Side-chain swaps in a minibinder against an HTH arsR-type domain-containing protein

Target sequence: MDKIASTLFGKTRQAVLAWLMQSPEEKYYVRELARLTGISPGTVKYELDNLAEADLVTRVKDGNRVVYQANTYSPVHEELRSIVSKTSGIPLAIGKVLNRFGKKIERAFIYGSMAKGTNQSRSDVDLLVVGEVPFATLVSSLAPLERAIRREINVRLIARQEFADKLRKRDRFLSGLMKGPLIPVIGEAR

Starting binder sequence: MLSFDEQAKAIYRELRARGVSREEAIEILARYIYDSQDISPMDRETARRLAKSLVRQVRFERRR

Modelled complex:
Amino acid sequence: MDKIASTLFGKTRQAVLAWLMQSPEEKYYVRELARLTGISPGTVKYELDNLAEADLVTRVKDGNRVVYQANTYSPVHEELRSIVSKTSGIPLAIGKVLNRFGKKIERAFIYGSMAKGTNQSRSDVDLLVVGEVPFATLVSSLAPLERAIRREINVRLIARQEFADKLRKRDRFLSGLMKGPLIPVIGEAR
Amino acid sequence: MLSFDEQAKAIYRELRARGVSREEAIEILARYIYDSQDISPMDRETARRLAKSLVRQVRFERRR
Repeated sequence: MDKIASTLFGKTRQAVLAWLMQSPEEKYYVRELARLTGISPGTVKYELDNLAEADLVTRVKDGNRVVYQANTYSPVHEELRSIVSKTSGIPLAIGKVLNRFGKKIERAFIYGSMAKGTNQSRSDVDLLVVGEVPFATLVSSLAPLERAIRREINVRLIARQEFADKLRKRDRFLSGLMKGPLIPVIGEAR
Repeated sequence: MLSFDEQAKAIYRELRARGVSREEAIEILARYIYDSQDISPMDRETARRLAKSLVRQVRFERRR
């Protein structure tokens, strides 16, 4: 969990905003956002309704259900989107880049200070990628994002079978990393 | 035949074997990367970041 976003918005609100602000054109039902965030539908709905009361999110009937969407006409929409994109939106932005590799990347997750919630505002992002991709290509694909967020993304790459083998052999680095906090980016980290 | 990744890592390992410091080896590798791009120009900052990333990856691979 990002320290800036958790301080400004709290845990649930930052998670909801990350999805809404990454794709302002997308409409979401409460249960979709609950699934995407891993937070209960009731808690997500509470935050969405609060955001809608402040006109940061639109709330519209769609038959028997309600859809929510970022309100791009809010006077502070661009400022809010910018804050989110540089904080709680970082994992989703990395995921967007990595998805271009399709099934060649099996798993990816953030570890270290960002995953622990102890990062400073300009701390590096530590990223482990499990997959079969050329390393230089992977790093170069992330470089535009590094510039946009003004943070280095420290990539480590390990092949799928080697990852499994190292965990089975209780490799000190990977075993310790997997026991600590992780932010999933591709697939399930935990 | 060695891929670009393997060629770049081999250069770093050779520099370290010759006693070049880690920081100097990163700068030399960044120059190599920058000078070897013939069809897809890469600015110097990007080449340096790739050099640092390759060195980090070499160190990660050695610990496995």

The target was an HTH arsR-type domain-containing protein from Pseudomonadota, possibly a single domain of it. Its site combined a nonpolar helical patch (Phe135, Ala136, Val139), a strand running from Ile153 to Ile158, and a second nonpolar patch (Leu128, Ile158, Phe173). Charged residues at the site included Glu146, Glu152, Arg156 and Lys166. The binder had 64 residues, so every higher number here belongs to the target.

The starting binder met the helical patch with Phe4 and Asp5 from its first helix and Leu50, Ser53 and Leu54 from its third. Further along that helix, Arg56 and Gln57 reached the strand, and Phe60 lay on the second patch. All structures were computed rather than measured, and every verdict on binding is a prediction drawn from scoring a modeled interface.

Trial 1 changed phenylalanine 4 to tyrosine and arginine 49 to lysine, and the calculation disfavored the pair. Tyr4 rested on the target's Ala136 as phenylalanine had. In the third helix, Lys49 formed salt bridges with Glu146 and Glu152, where arginine had only grazed Glu146. The binder's Arg63 also came near the target's Arg156, so repulsion may have offset the new bridges, but neither swap could be blamed alone.

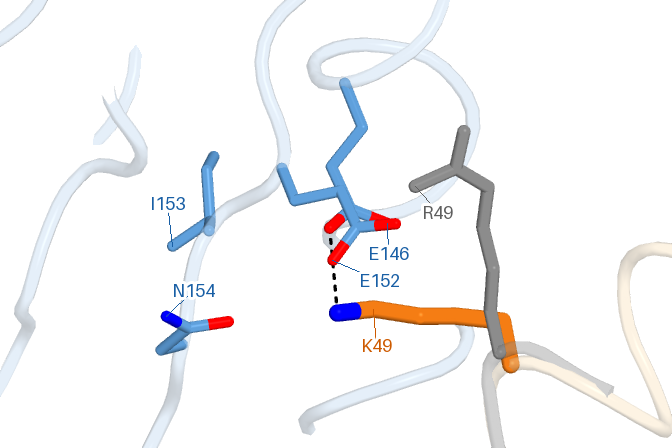
Arginine 49 to lysine, with the old side chain in gray, the new one in orange, and target residues including Glu146 and Glu152 in blue. Each close-up shows one of several predicted models, with close polar atoms joined by dashes; the discussion ignores those that don't recur across predictions.

Trial 2 changed aspartate 43 to proline and arginine 56 to aspartate, which left the design about level with the start. Position 43, in a loop, had no lasting target contact either way. Arg56 had hydrogen-bonded to Asn154 while lying against the like-charged Arg156, which Asp56 merely brushed. The binder's Arg49 gained bonds to Glu146, Ile153 and Asn154, while Lys52 lost its bridge to Glu152 and Phe60 left Leu128. Neither swap was kept.

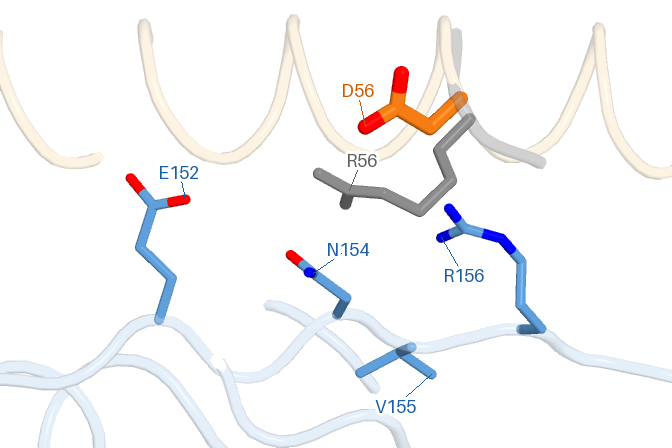
Arginine 56 to aspartate, beside the target's Asn154 and Arg156.

Trial 3, arginine 56 to leucine with phenylalanine 60 to serine, was far inferior by the score. The binder could not be placed reliably, so there were no new contacts to read. Phe60 had packed against Leu128, Arg156, Ile158 and Phe173, a surface that a small polar serine could hardly cover, although the leucine may also have contributed.

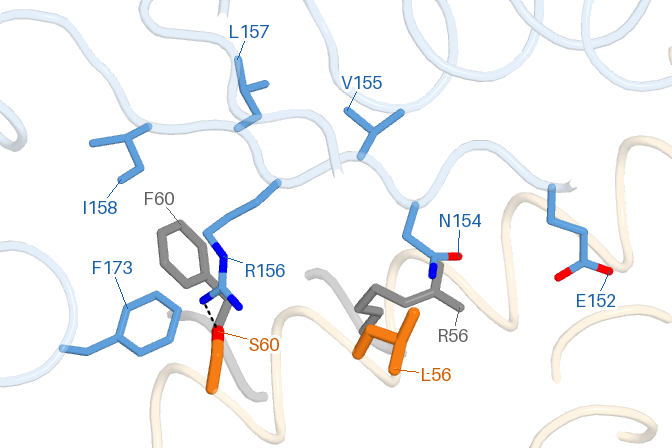
Arginine 56 to leucine and phenylalanine 60 to serine, near the target's Asn154, Arg156, Ile158 and Phe173.

Trial 4 changed serine 53 to alanine and was computed to be about neutral. Both small side chains fitted against the target's Phe135 and Val139, suggesting that the hydroxyl added little. Arg49 gained a salt bridge to Glu146 as Lys52 lost its own to Glu152. The start remained the running best.

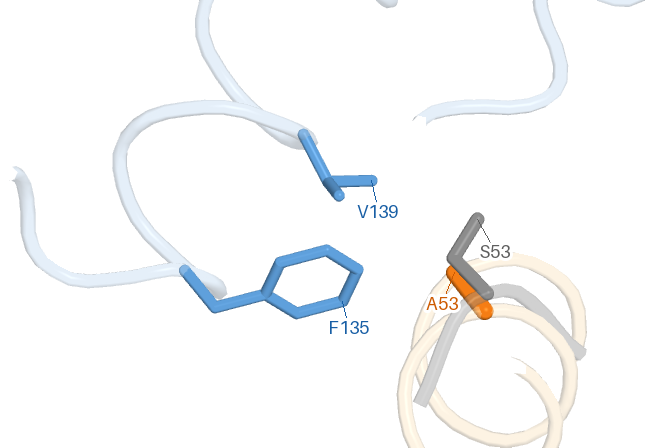
Serine 53 to alanine, against the target's Phe135 and Val139.

Trial 5 changed arginine 56 to aspartate alone, and the calculation favored it, making it the running best. The hydrogen bond to the target's Asn154 disappeared, and Asp56 held no steady contact. The likely benefit was removing a positive charge from beside the target's Arg156. The salt bridges shifted too, but the same shift had brought no gain in trial 4. By comparison, Pro43 appeared to have cancelled the benefit in trial 2.

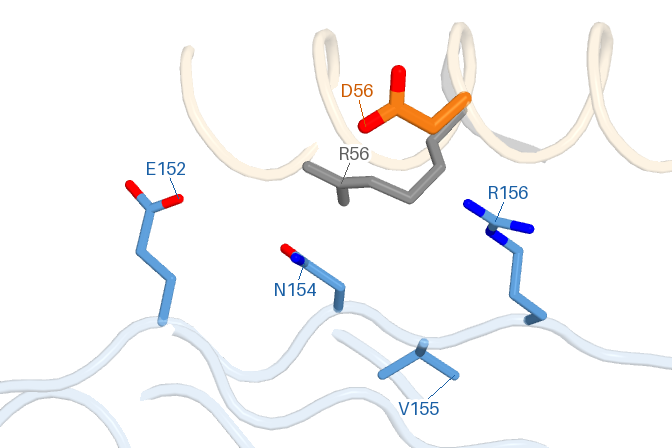
Arginine 56 to aspartate, with the target's Glu152, Asn154, Val155 and Arg156.

Trial 6, lysine 9 to methionine, was computed to be strongly unfavorable. Neither residue at this first-helix position engaged the target. Yet nearby Asp5 lost its packing on Phe135 and its hydrogen bonds to the backbone of Phe135 and Ala136, while Asp43 gained a salt bridge to Arg147. Lys9 may have helped position Asp5, one helical turn away.

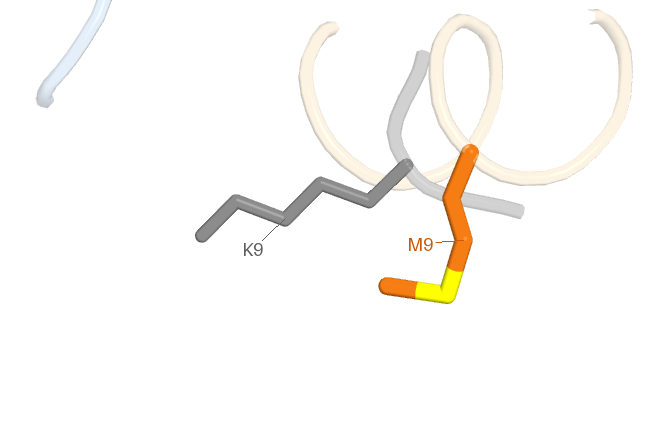
Lysine 9 to methionine, with no target residue close enough to draw.

Trial 7 repeated serine 53 to alanine, now alongside Asp56, and the score was essentially unchanged. Alanine again preserved the packing on the target's Phe135 and Val139, while Phe60 lost touch with Leu128. Serine stayed in the running best.

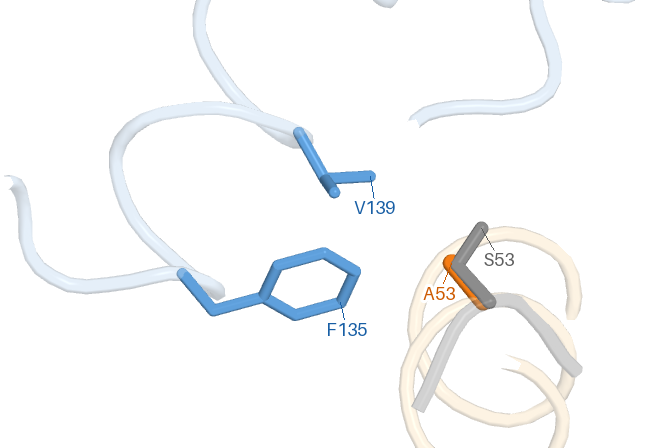
Serine 53 to alanine, beside the target's Phe135 and Val139.

Trial 8 paired arginine 49 to threonine with leucine 50 to phenylalanine and was heavily disfavored by the calculation. In the running best, Arg49 bridged to Glu146 and leaned on Glu152, while Leu50 covered Ala136 and Val139. No trustworthy arrangement emerged for the variant. Threonine lacked the charge and reach for that bridge, and the aromatic ring may have crowded the helical patch.

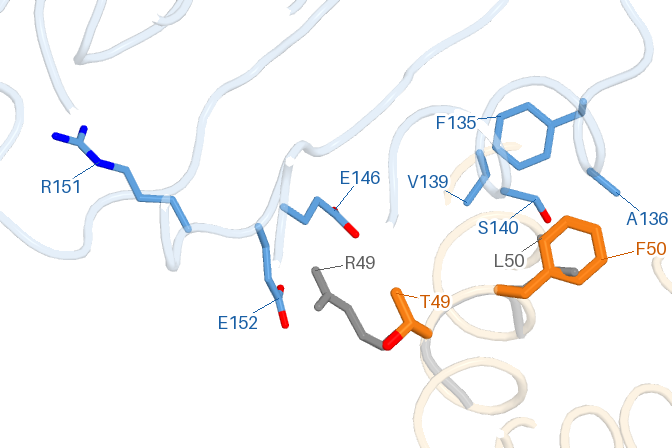
Arginine 49 to threonine and leucine 50 to phenylalanine, laid onto the earlier design's pose near the target's Ala136, Val139, Glu146 and Glu152.

Trial 9 changed arginine 49 to tyrosine and glutamine 57 to glutamate, giving a design far inferior by the score. Its position on the target was uncertain. Gln57 had packed on Phe135 and Leu157 and hydrogen-bonded to the Leu157 backbone. Charged glutamate cannot donate a hydrogen bond as an amide can, and is costly to bury. That, or the lost positive charge at 49, could explain the result.

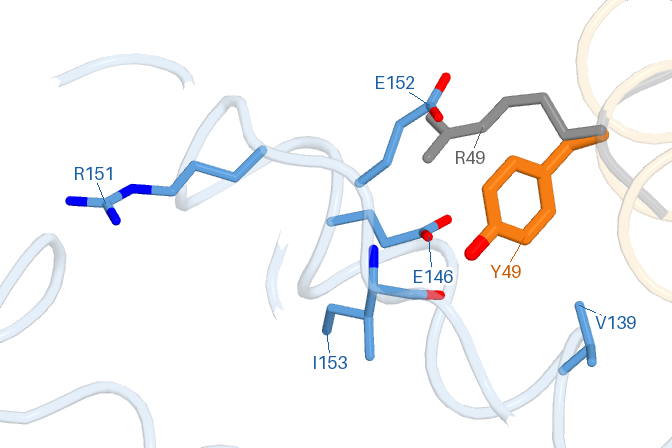
Arginine 49 to tyrosine, laid onto the earlier design's pose near the target's Glu146 and Glu152.

Trial 10, arginine 49 to asparagine with serine 53 to tyrosine, was computed to be very unfavorable. The model found no dependable fit. Asparagine could not supply the salt bridge to the target's Glu146, and tyrosine was plausibly too large for the space by Phe135 and Val139 that had accepted serine and alanine.

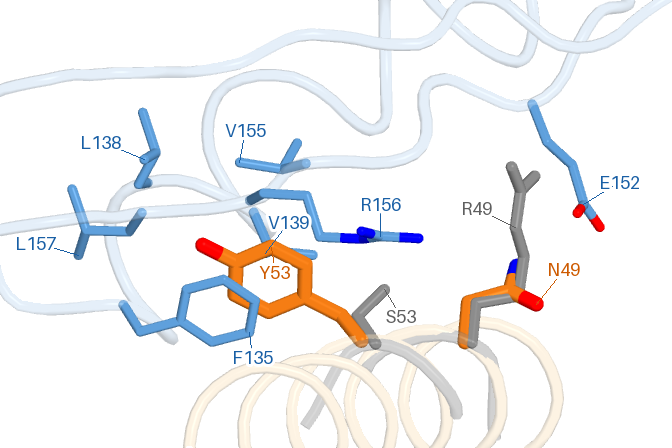
Arginine 49 to asparagine and serine 53 to tyrosine, laid onto the earlier design's pose near the target's Phe135, Val139 and Glu152.

Trial 11 changed leucine 50 to isoleucine and serine 53 to glycine, and was inferior by the score. Ile50 retained the contacts with Ala136 and Val139, but Gly53 left Val139 and scarcely reached Phe135. Phe60 also lost Leu128. Glycine may have left a gap or loosened the helix, though a cost from isoleucine's branching could not be excluded.

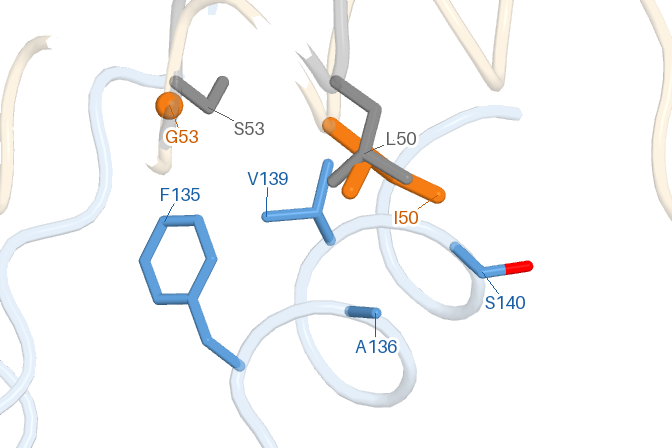
Leucine 50 to isoleucine and serine 53 to glycine, facing the target's Phe135, Ala136 and Val139.

Trial 12 changed serine 40 to proline and arginine 64 to phenylalanine; the pair was computed to be favorable and joined the running best. Loop position 40 stayed clear of the target. At the binder's tail, Arg64 had bridged to Glu162 and rested on Lys166, whereas Phe64 packed on Phe173. Nonpolar packing may have been worth more than an exposed salt bridge, but proline could also have helped by stiffening its loop.

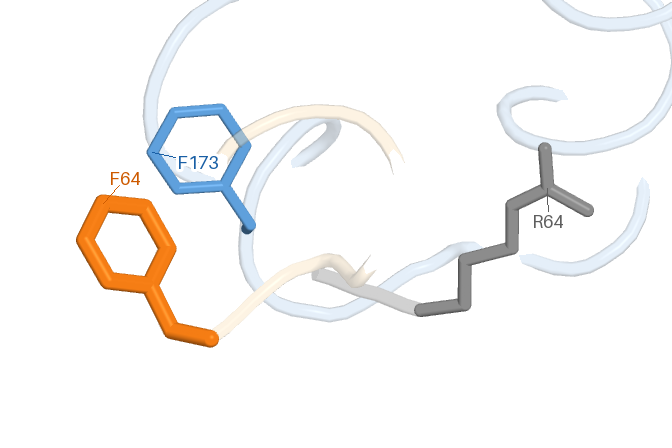
Arginine 64 to phenylalanine near the target's Phe173, with the old binder laid onto the new pose.

Trial 13, glutamate 14 to asparagine with phenylalanine 64 to leucine, was superior by the score, and both swaps were carried forward. Position 14, in the first helix, made no stable target contact before or after. Leu64 traded Phe173 for Ile158, Lys166 and Leu174, and its backbone hydrogen-bonded to Lys166. Leucine seemed to nestle better into this surface, although its effect was not separated from that of Asn14.

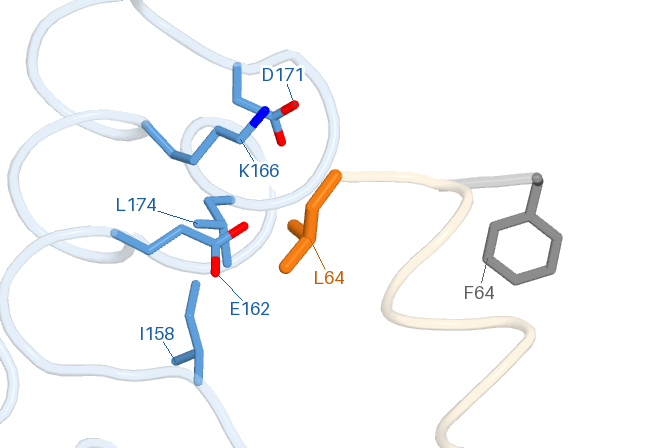
Phenylalanine 64 to leucine among the target's Ile158, Lys166 and Leu174, with the old binder laid onto the new pose.

Trial 14 changed aspartate 5 to asparagine and phenylalanine 60 to leucine, which the calculation strongly disfavored. The complex was too uncertain to inspect. Neutral asparagine may have been a poorer partner for the backbone of the target's Phe135 and Ala136, and leucine offered less surface than the ring that had lain on Leu128, Arg156 and Phe173.

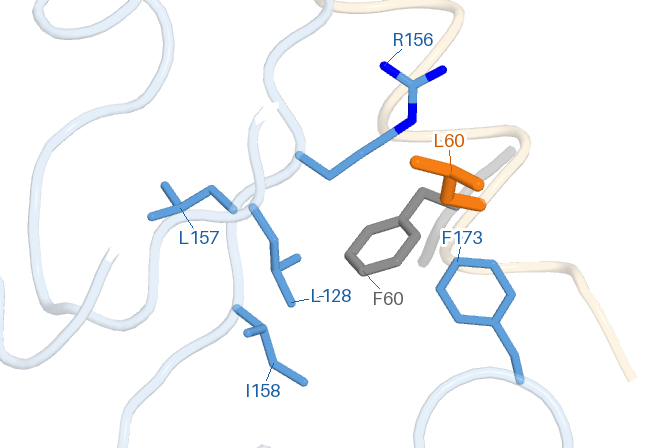
Phenylalanine 60 to leucine, laid onto the earlier design's pose near the target's Leu128, Arg156 and Phe173.

Trial 15 combined arginine 49 to asparagine with phenylalanine 60 to tyrosine and proved far inferior by the score. No reliable placement resulted. Arg49 had been bridging to Glu146, packing on Glu152 and hydrogen-bonding to the Ile153 backbone, a span probably beyond asparagine. Tyrosine kept the ring at 60 but brought a hydroxyl to a largely nonpolar patch, so either swap could have been responsible.

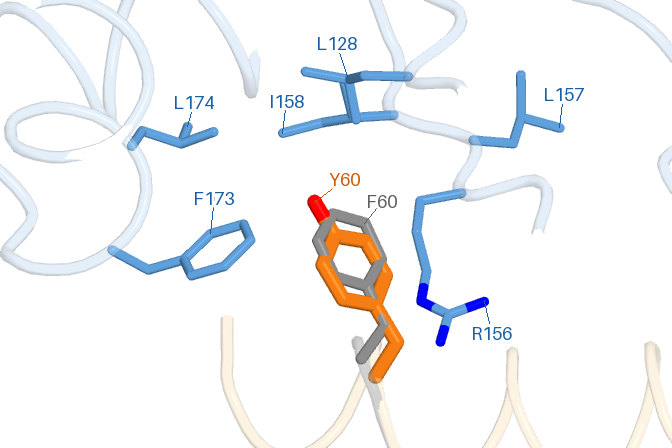
Phenylalanine 60 to tyrosine, among the target's Leu128, Arg156, Ile158 and Phe173.

Trial 16 changed phenylalanine 60 to asparagine and leucine 64 to isoleucine, and was computed to be highly unfavorable. The model could not settle the binder on the target. Both old residues had covered nonpolar surface, Phe60 at Leu128 and Phe173, and Leu64 at Ile158 and Leu174. Replacing a ring with a polar amide was the more drastic change, but the trial did not isolate it.

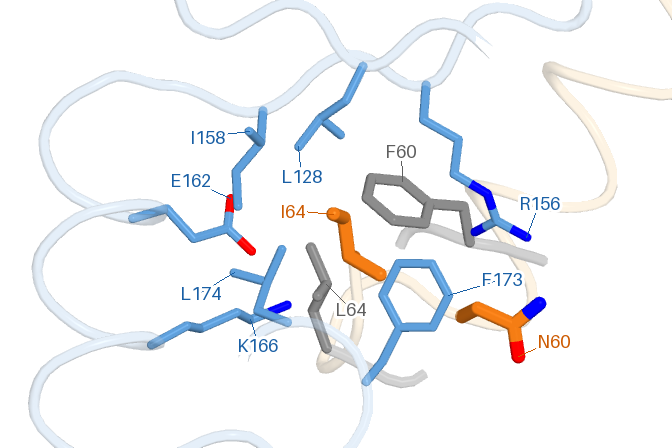
Phenylalanine 60 to asparagine and leucine 64 to isoleucine, near the target's Leu128, Ile158, Phe173 and Leu174.

Trial 17, phenylalanine 4 to methionine, was sharply disfavored by the calculation. Phe4 had packed on the target's Ala136, which methionine only skimmed. New contacts from Asp5 to Ala136 and from Arg63 to Phe173 did not compensate. A rigid ring may cover this spot better than a flexible chain, though the contacts did not fully explain so large a loss.

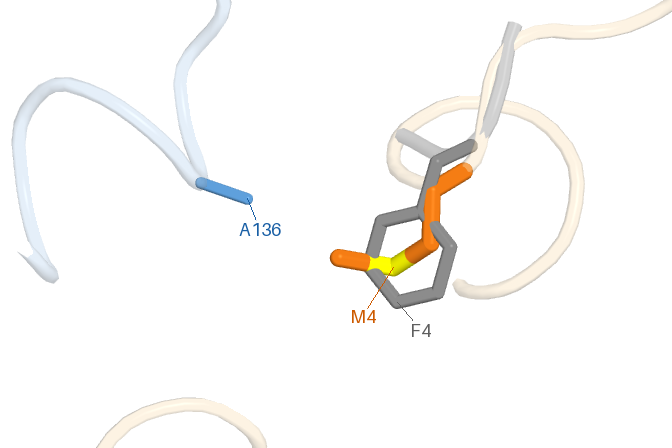
Phenylalanine 4 to methionine, beside the target's Ala136.

Trial 18 changed leucine 54 to threonine and aspartate 56 to glycine, and the calculation favored the pair, which entered the running best. Thr54 gave up most of leucine's contact with Phe135, and Gly56, like aspartate, hardly met Arg156. Elsewhere, Leu50 reached Phe135, Thr46 hydrogen-bonded to Arg147 and Lys52 regained its bridge to Glu152, while Leu64 lost Leu174 and its hydrogen bond to Lys166. The smaller residues may together have let the third helix settle differently.

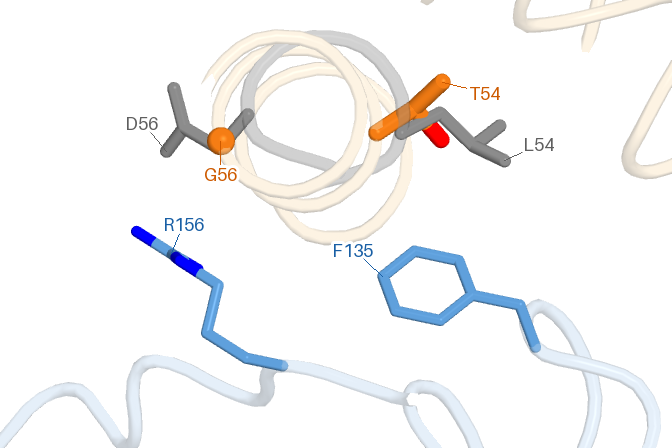
Leucine 54 to threonine and aspartate 56 to glycine, near the target's Phe135 and Arg156.

The design from trial 18 was the overall best, far superior to the start by the score and with a confidently predicted interface. Its net swaps were glutamate 14 to asparagine, serine 40 to proline, leucine 54 to threonine, arginine 56 to glycine and arginine 64 to leucine.

Final binder sequence: MLSFDEQAKAIYRNLRARGVSREEAIEILARYIYDSQDIPPMDRETARRLAKSTVGQVRFERRL

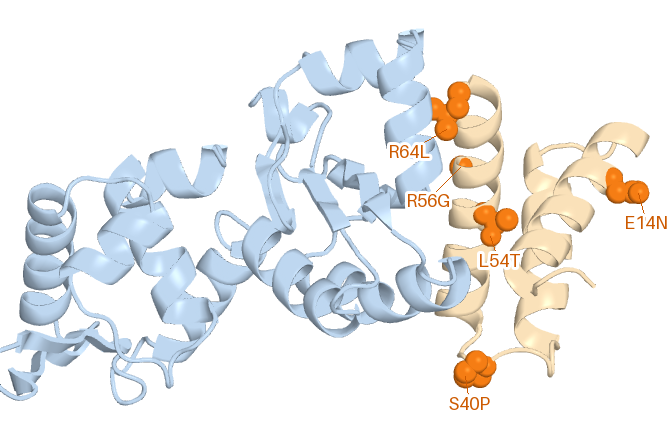
The whole final complex, with the target in pale blue, the binder in pale orange and side chains that differ from the start as orange spheres.

Against this target, the predictions favored a binder that covered both nonpolar patches and hydrogen-bonded to the target's backbone. At the helical patch, that meant phenylalanine at binder position 4, leucine at 50 and a small serine or alanine at 53. Asp5 and Gln57 supplied backbone hydrogen bonds, with Lys9 apparently supporting Asp5. At the second patch, the preferred designs had phenylalanine at 60 and a nonpolar residue, best of all leucine, at 64. Between the patches, Arg49 and Lys52 offered positive charge to the target's Glu146 and Glu152, while position 56 did best with a short side chain or none.

The predictions argued most directly against arginine at 56, beside the target's Arg156, and against methionine at 4 or 9. They also discouraged replacing Arg49 or Phe60 and putting glycine or a bulky ring at 53, although those lessons rested on paired swaps.